A phenylalanine on a helix stands out at this site on a putative bacterial nucleotidyltransferase, with arginines beside it and an aspartate-rich loop nearby. The binder is a nanobody.

Target sequence: MKASEALDLHREEIRRIILANKAENPRVFGSVATGLDDEDSDLDILLDPTDGMDLFDLNGLANDLEELLHVSVDVITERSIRPRFRDSILSSTRPL

Starting nanobody: QVQLVESGGGLVQAGDSLTLSCAASGRSVKRYNMGWFRQHPGKEREFVASISKLYGSIYYADSVKGRFTISRDDVKNMVYLQMNSLKPEDTAVYYCAADGSLFGSDDAGEYDYWGQGTQVTVSS

Nothing here is measured: structures and outcomes are all computational predictions. Numbering is sequential along each chain, not an antibody scheme. Every mutation is in the nanobody, and each trial is compared with the parent, the best design so far.

Q: S52 in CDR2 rests on target F85, while F103 in CDR3 lies against target I81, R82, F85 and I89. How does S52F/F103Y fare?

A: It ranks lower. F52 adds target R84, but Y103 loses target I81 and I89. The added hydroxyl may suit this greasy patch poorly, though either mutation could be responsible.

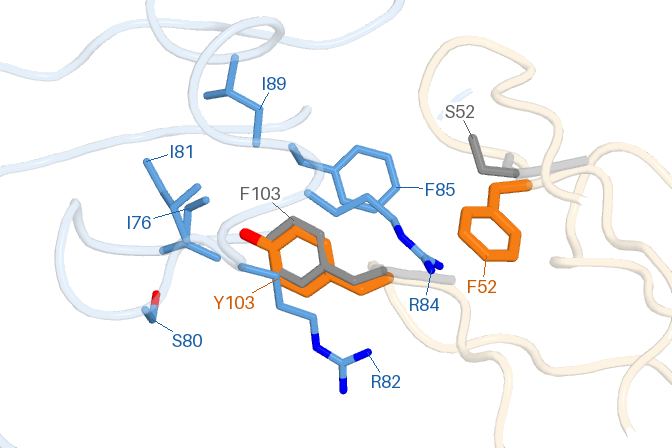
S52F/F103Y near target R82, R84 and F85, with old side chains gray, new ones orange and target residues blue. Dashes in these pictures mark polar contacts in a single prediction; a bond that most other predictions lack is treated as absent in the text.

Q: R31 in CDR1 forms a salt bridge with target D40. Y55 in CDR2 hydrogen-bonds to the target's G30 backbone and S92, and F103 covers target F85. What follows from R31Y/Y55V/F103L?

A: The design ranks far lower and cannot be placed reliably on the target. Losing aromatic rings along with a charge pair plausibly removes too much support.

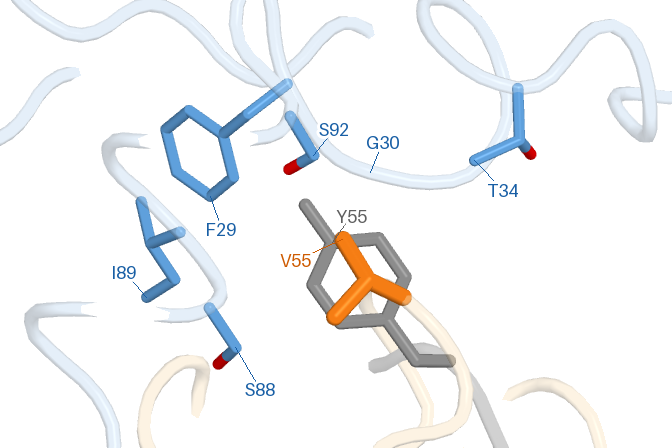
Y55V beside target G30, S88, I89 and S92.

Q: In CDR3, L102 touches target F29, D74 and I76, and the G104 backbone hydrogen-bonds to target R82. What does L102K/G104R do?

A: It ranks far lower, with no dependable binding geometry. Lysine may put charge against hydrophobic side chains, and arginine may be repelled by the target's arginines.

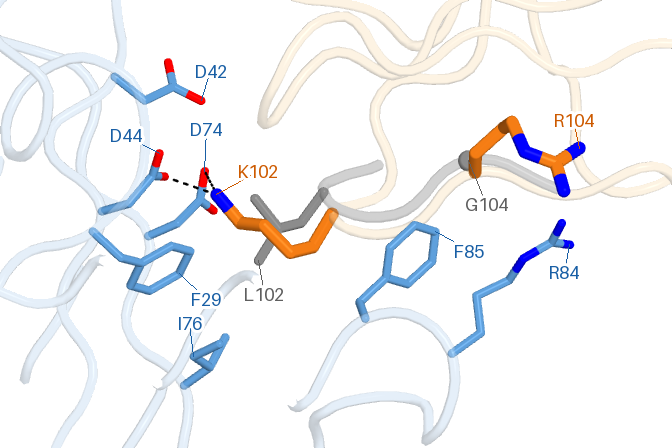
L102K/G104R among target F29, D74, I76 and R84.

Q: R31 pairs with target D40, while S52 and F103 both meet target F85. Where does R31K/S52I/F103Y land?

A: Far lower than the parent. K31 bonds to the target's D40 backbone but lacks the salt bridge, I52 stays on target F85, and Y103 again loses target I81 and I89. Even conservative swaps can shed contacts, and these losses may add up.

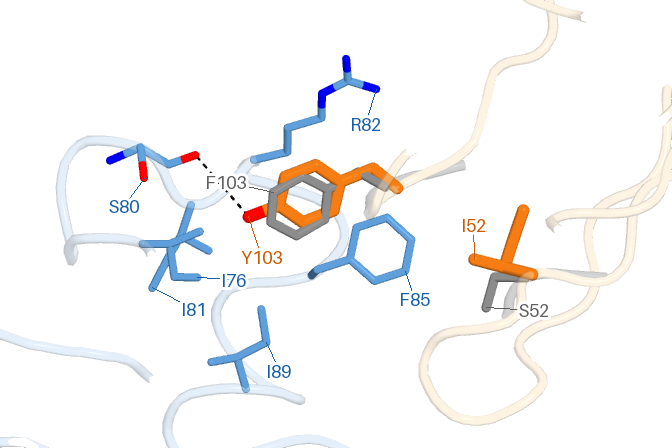
S52I and F103Y near target I81, F85 and I89.

Q: R31N/Y59F changes the partner of target D40 and a CDR2 tyrosine that leans on target R84. What happens?

A: The design ranks higher and becomes the parent. N31 trades the salt bridge for hydrogen bonds to target D38 and S41, while F59 reaches target F85 as well as R84. Either a closer polar fit or the extra aromatic contact could explain the gain.

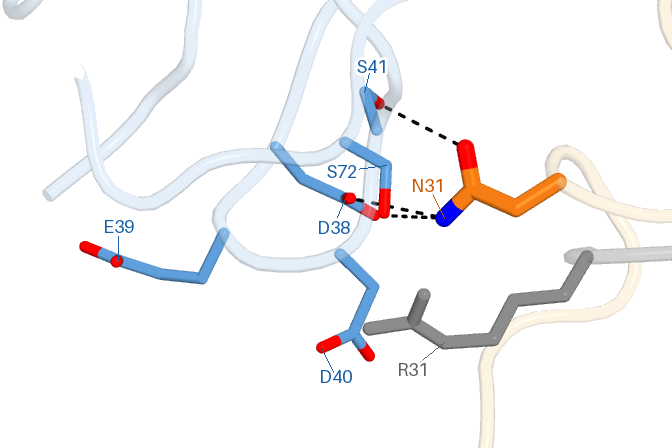
R31N beside target D38, D40 and S41.

Q: L54 in CDR2 touches target F29 and F85, and Y55 spans target G30 and S92. How does L54F/Y55M compare?

A: It ranks far lower, and its placement is uncertain. Phenylalanine may crowd the space leucine fills, while methionine offers neither tyrosine's ring nor its hydroxyl.

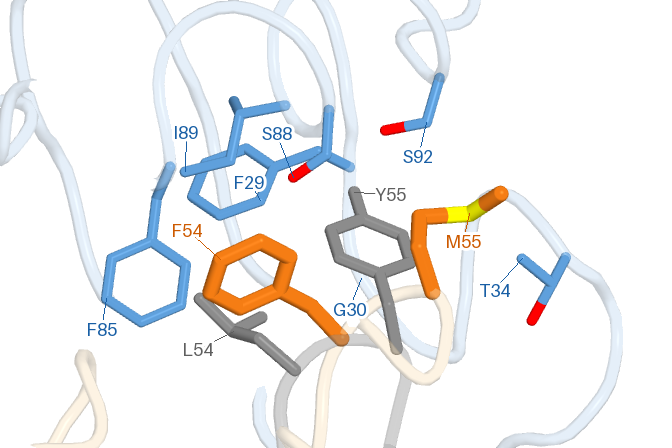
L54F/Y55M among target F29, G30, F85 and S92.

Q: S28 in CDR1 only grazes target D38, whereas Y55 and F103 both lie against the target helix around I89. What comes of S28Y/Y55S/F103L?

A: A far lower rank, without a trustworthy model of the complex. Removing the rings at 55 and 103 seems a likelier cause than changing peripheral S28.

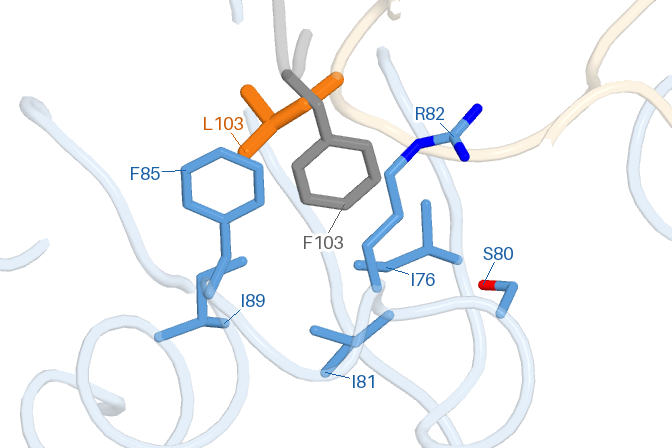
F103L near target R82, F85 and I89.

Q: K53 in CDR2 pairs with target D42, and L54 contacts target F29 and F85. What is the effect of K53R/L54D?

A: This variant ranks far lower. R53 forms salt bridges with target D42, D44 and D74, but D54 exchanges the hydrophobic contacts for a hydrogen bond to target S88, and nanobody Y55 leaves target G30. The added charge pairs apparently cannot make up for lost packing.

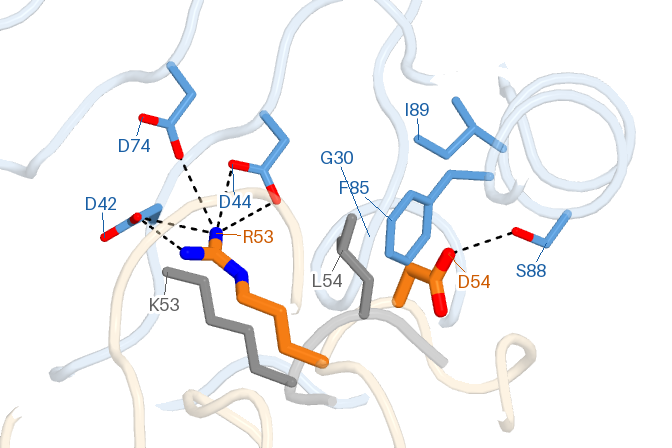
K53R/L54D with target D42, D44, D74 and S88.

Q: S52 touches target F85, and F103 now meets target R82, F85 and I89. How about S52G/F103Y?

A: It ranks lower. G52 has no lasting contact, and Y103 bonds to the target's R82 backbone but loses I89. That loss recurs with each F103Y, suggesting phenylalanine fits better, although the mutation is never tested alone.

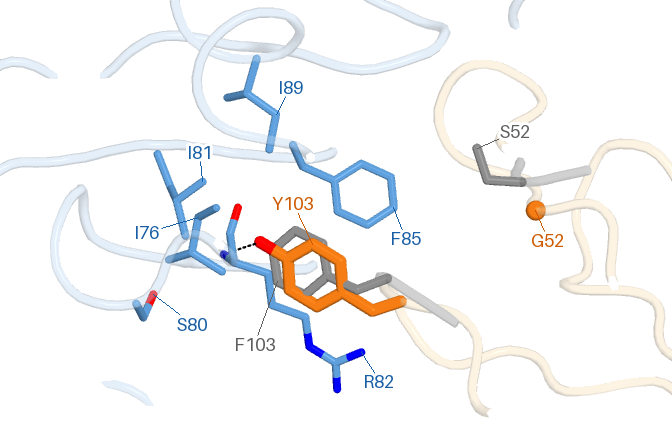
S52G/F103Y near target R82, F85 and I89.

Q: F59 lies on target R84 and F85, L102 on target F29, D74 and I76, and G104 bonds to target R82. What does F59Q/L102Y/G104N bring?

A: The rank is far lower, and no convincing arrangement emerges. Tyrosine may be too large at 102, but there are no contacts to confirm this.

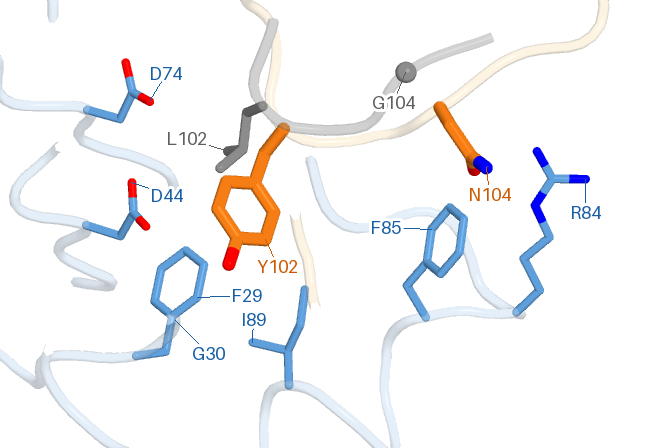
L102Y and G104N among target F29, D74, R84 and F85.

Q: F59Q/G100R replaces the same ring on target R84 and F85, along with a CDR3 glycine that has no regular partner. Which way does it go?

A: It ranks higher, and both mutations are carried forward. Q59 hydrogen-bonds to target R84, while R100 bonds to the target's D40 backbone and forms a salt bridge with D42. Arginine probably suits this acidic loop, though the gain belongs to the pair.

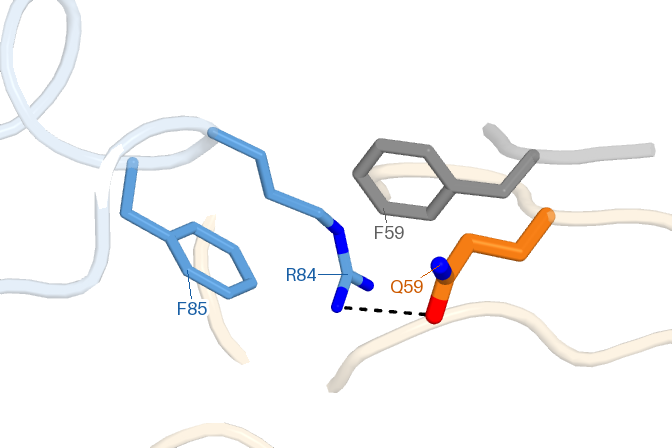
F59Q beside target R84 and F85.

Q: N31 hydrogen-bonds to target D38 and S41, and Y55 to target G30 and S92. How does N31R/Y55F do?

A: It ranks far lower. R31 regains the salt bridge with target D40, and F55 still lies against the helix, but the old hydrogen bonds at both positions vanish. Nanobody K30 and R100 also lose bonds to the target backbone, so the cost may be cumulative.

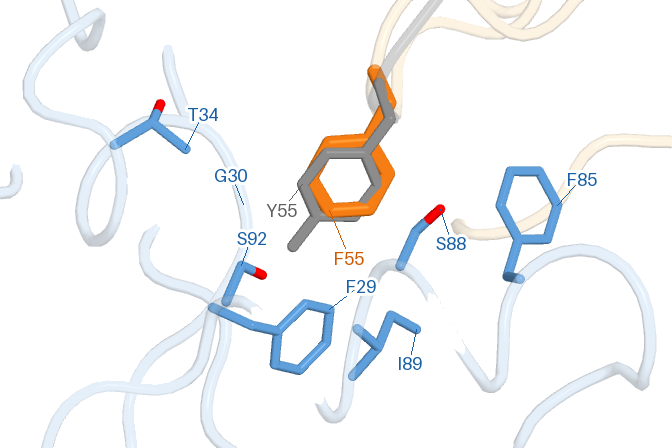
Y55F with target G30, F85, S88 and S92.

Q: R100 engages target D40 and D42, and the G104 backbone bonds to target R82. Where does R100P/G104R rank?

A: Far lower, with no reliable placement. Proline cannot form the salt bridge and may distort CDR3, while R104 probably brings positive charge near the target's arginines.

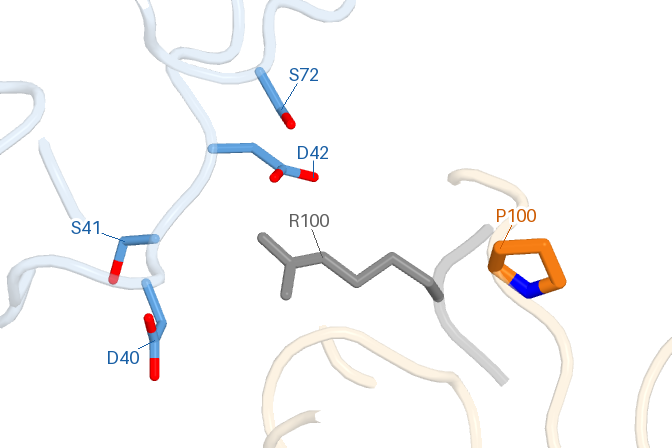
R100P beside target D40, S41 and D42.

Q: N31K/Y55F/Q59Y alters the asparagine bonded to target D38 and S41, the tyrosine bonded to target G30 and S92, and the glutamine bonded to target R84. What results?

A: The design falls far lower in rank. K31 pairs with target D42, F55 touches target G30, S88 and I89, and Y59 rests on target R84. All three positions lose their hydrogen bonds, which may outweigh the new salt bridge.

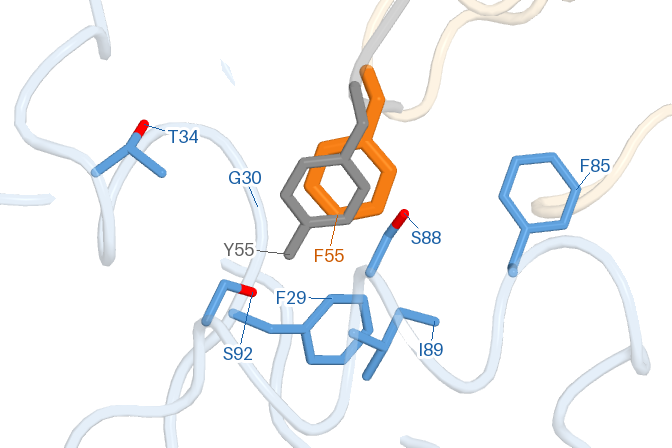
Y55F near target G30, S88, I89 and S92.

Q: Y55 bonds to target G30 and S92, and G104 to target R82. S57 in CDR2 bonds to target R84 and touches target F85. What happens with Y55F/S57F/G104D?

A: It ranks higher and becomes the parent. F55 loses its hydrogen bonds but stays on target S88, I89 and S92. F57 covers target R84, F85 and S88, and D104 forms a salt bridge with target R84. Since Y55F also appears in lower-ranked designs, the new ring and charge pair are plausible sources of the gain, though neither is isolated.

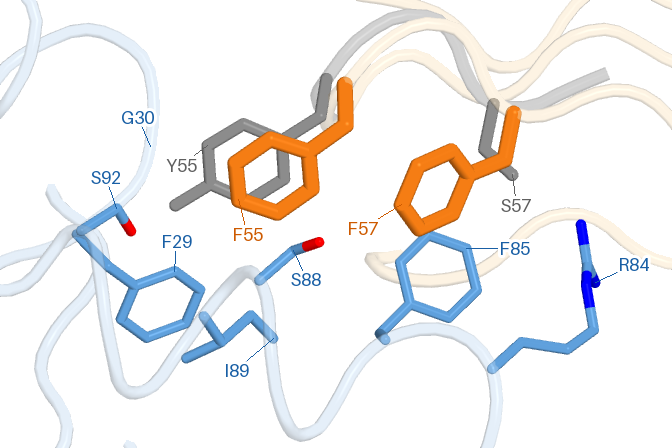
Y55F and S57F along target R84, F85, S88 and I89.

Q: L54 contacts target F29 and F85, and F57 lies across target R84, F85 and S88. How does L54R/F57L fare?

A: It ranks far lower. R54 pairs with target D42, D44 and D74 but leaves target F85, which is the only contact L57 keeps. Again, extra salt bridges seem a poor substitute for hydrophobic packing.

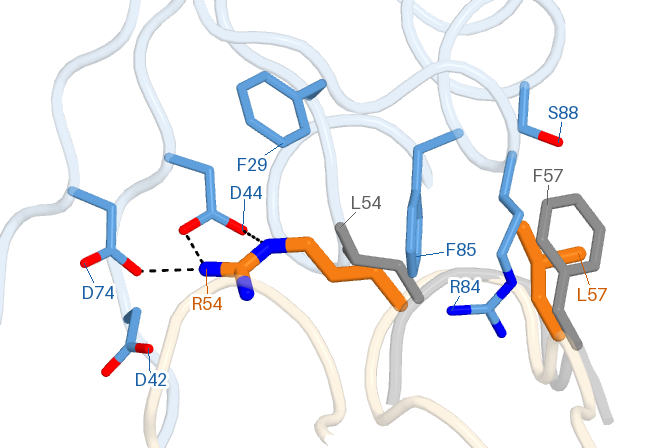
L54R/F57L among target D42, D44, D74 and F85.

Q: F55 and F57 line the target helix from R84 to S92, and Q59 rests on target R84. What does F55V/F57M/Q59R do?

A: The rank is far lower. V55 only brushes target S88, M57 keeps target R84 and F85 but loses S88, and R59 sits close to target R84. Reduced packing and repulsion between the arginines may both contribute.

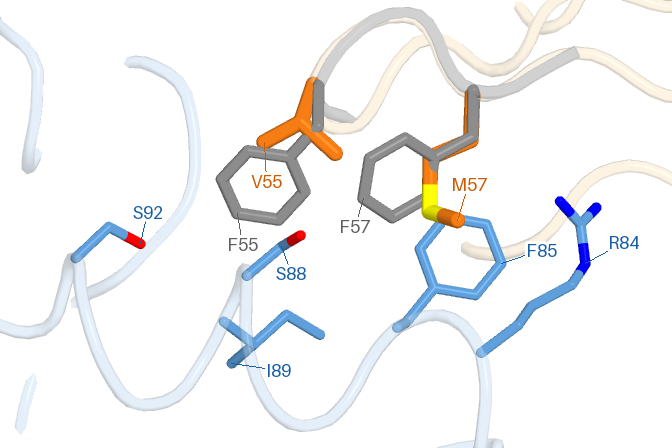
F55V and F57M along target R84, F85, S88 and I89.

The best design is the one from the Y55F/S57F/G104D trial. It carries R31N/Y55F/S57F/Y59Q/G100R/G104D relative to the start, ranks far higher than the start, and has a confidently predicted interface.

Final nanobody: QVQLVESGGGLVQAGDSLTLSCAASGRSVKNYNMGWFRQHPGKEREFVASISKLFGFIQYADSVKGRFTISRDDVKNMVYLQMNSLKPEDTAVYYCAADRSLFDSDDAGEYDYWGQGTQVTVSS

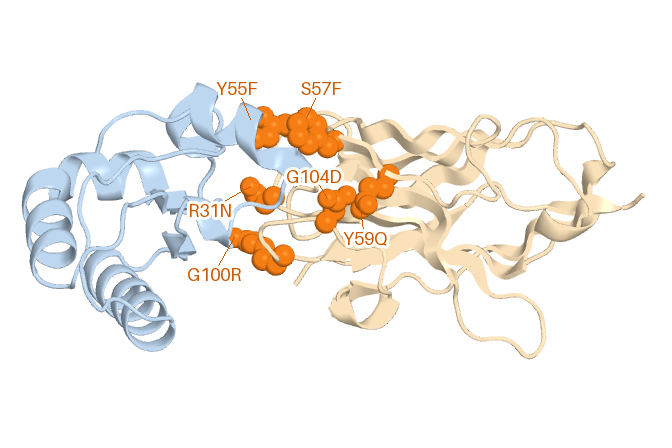
The final complex, with the target pale blue, the nanobody pale orange and side chains that differ from the start as orange spheres.

For this target, the predictions favor a hydrophobic center: leucines at nanobody positions 54 and 102 against target F29, an aromatic ring at 55, and phenylalanines at 57 and 103 around target F85. At the target's acidic loop they favor nanobody K30, K53 and R100 for salt bridges, with neutral N31 for hydrogen bonds. Near target R84 they favor aspartate at 104 and an uncharged residue at 59. Because mutations come in groups, these preferences are inferences. The predictions argue against removing the central rings, replacing the leucines with charged or bulkier residues, and placing positive charge beside target R82 and R84.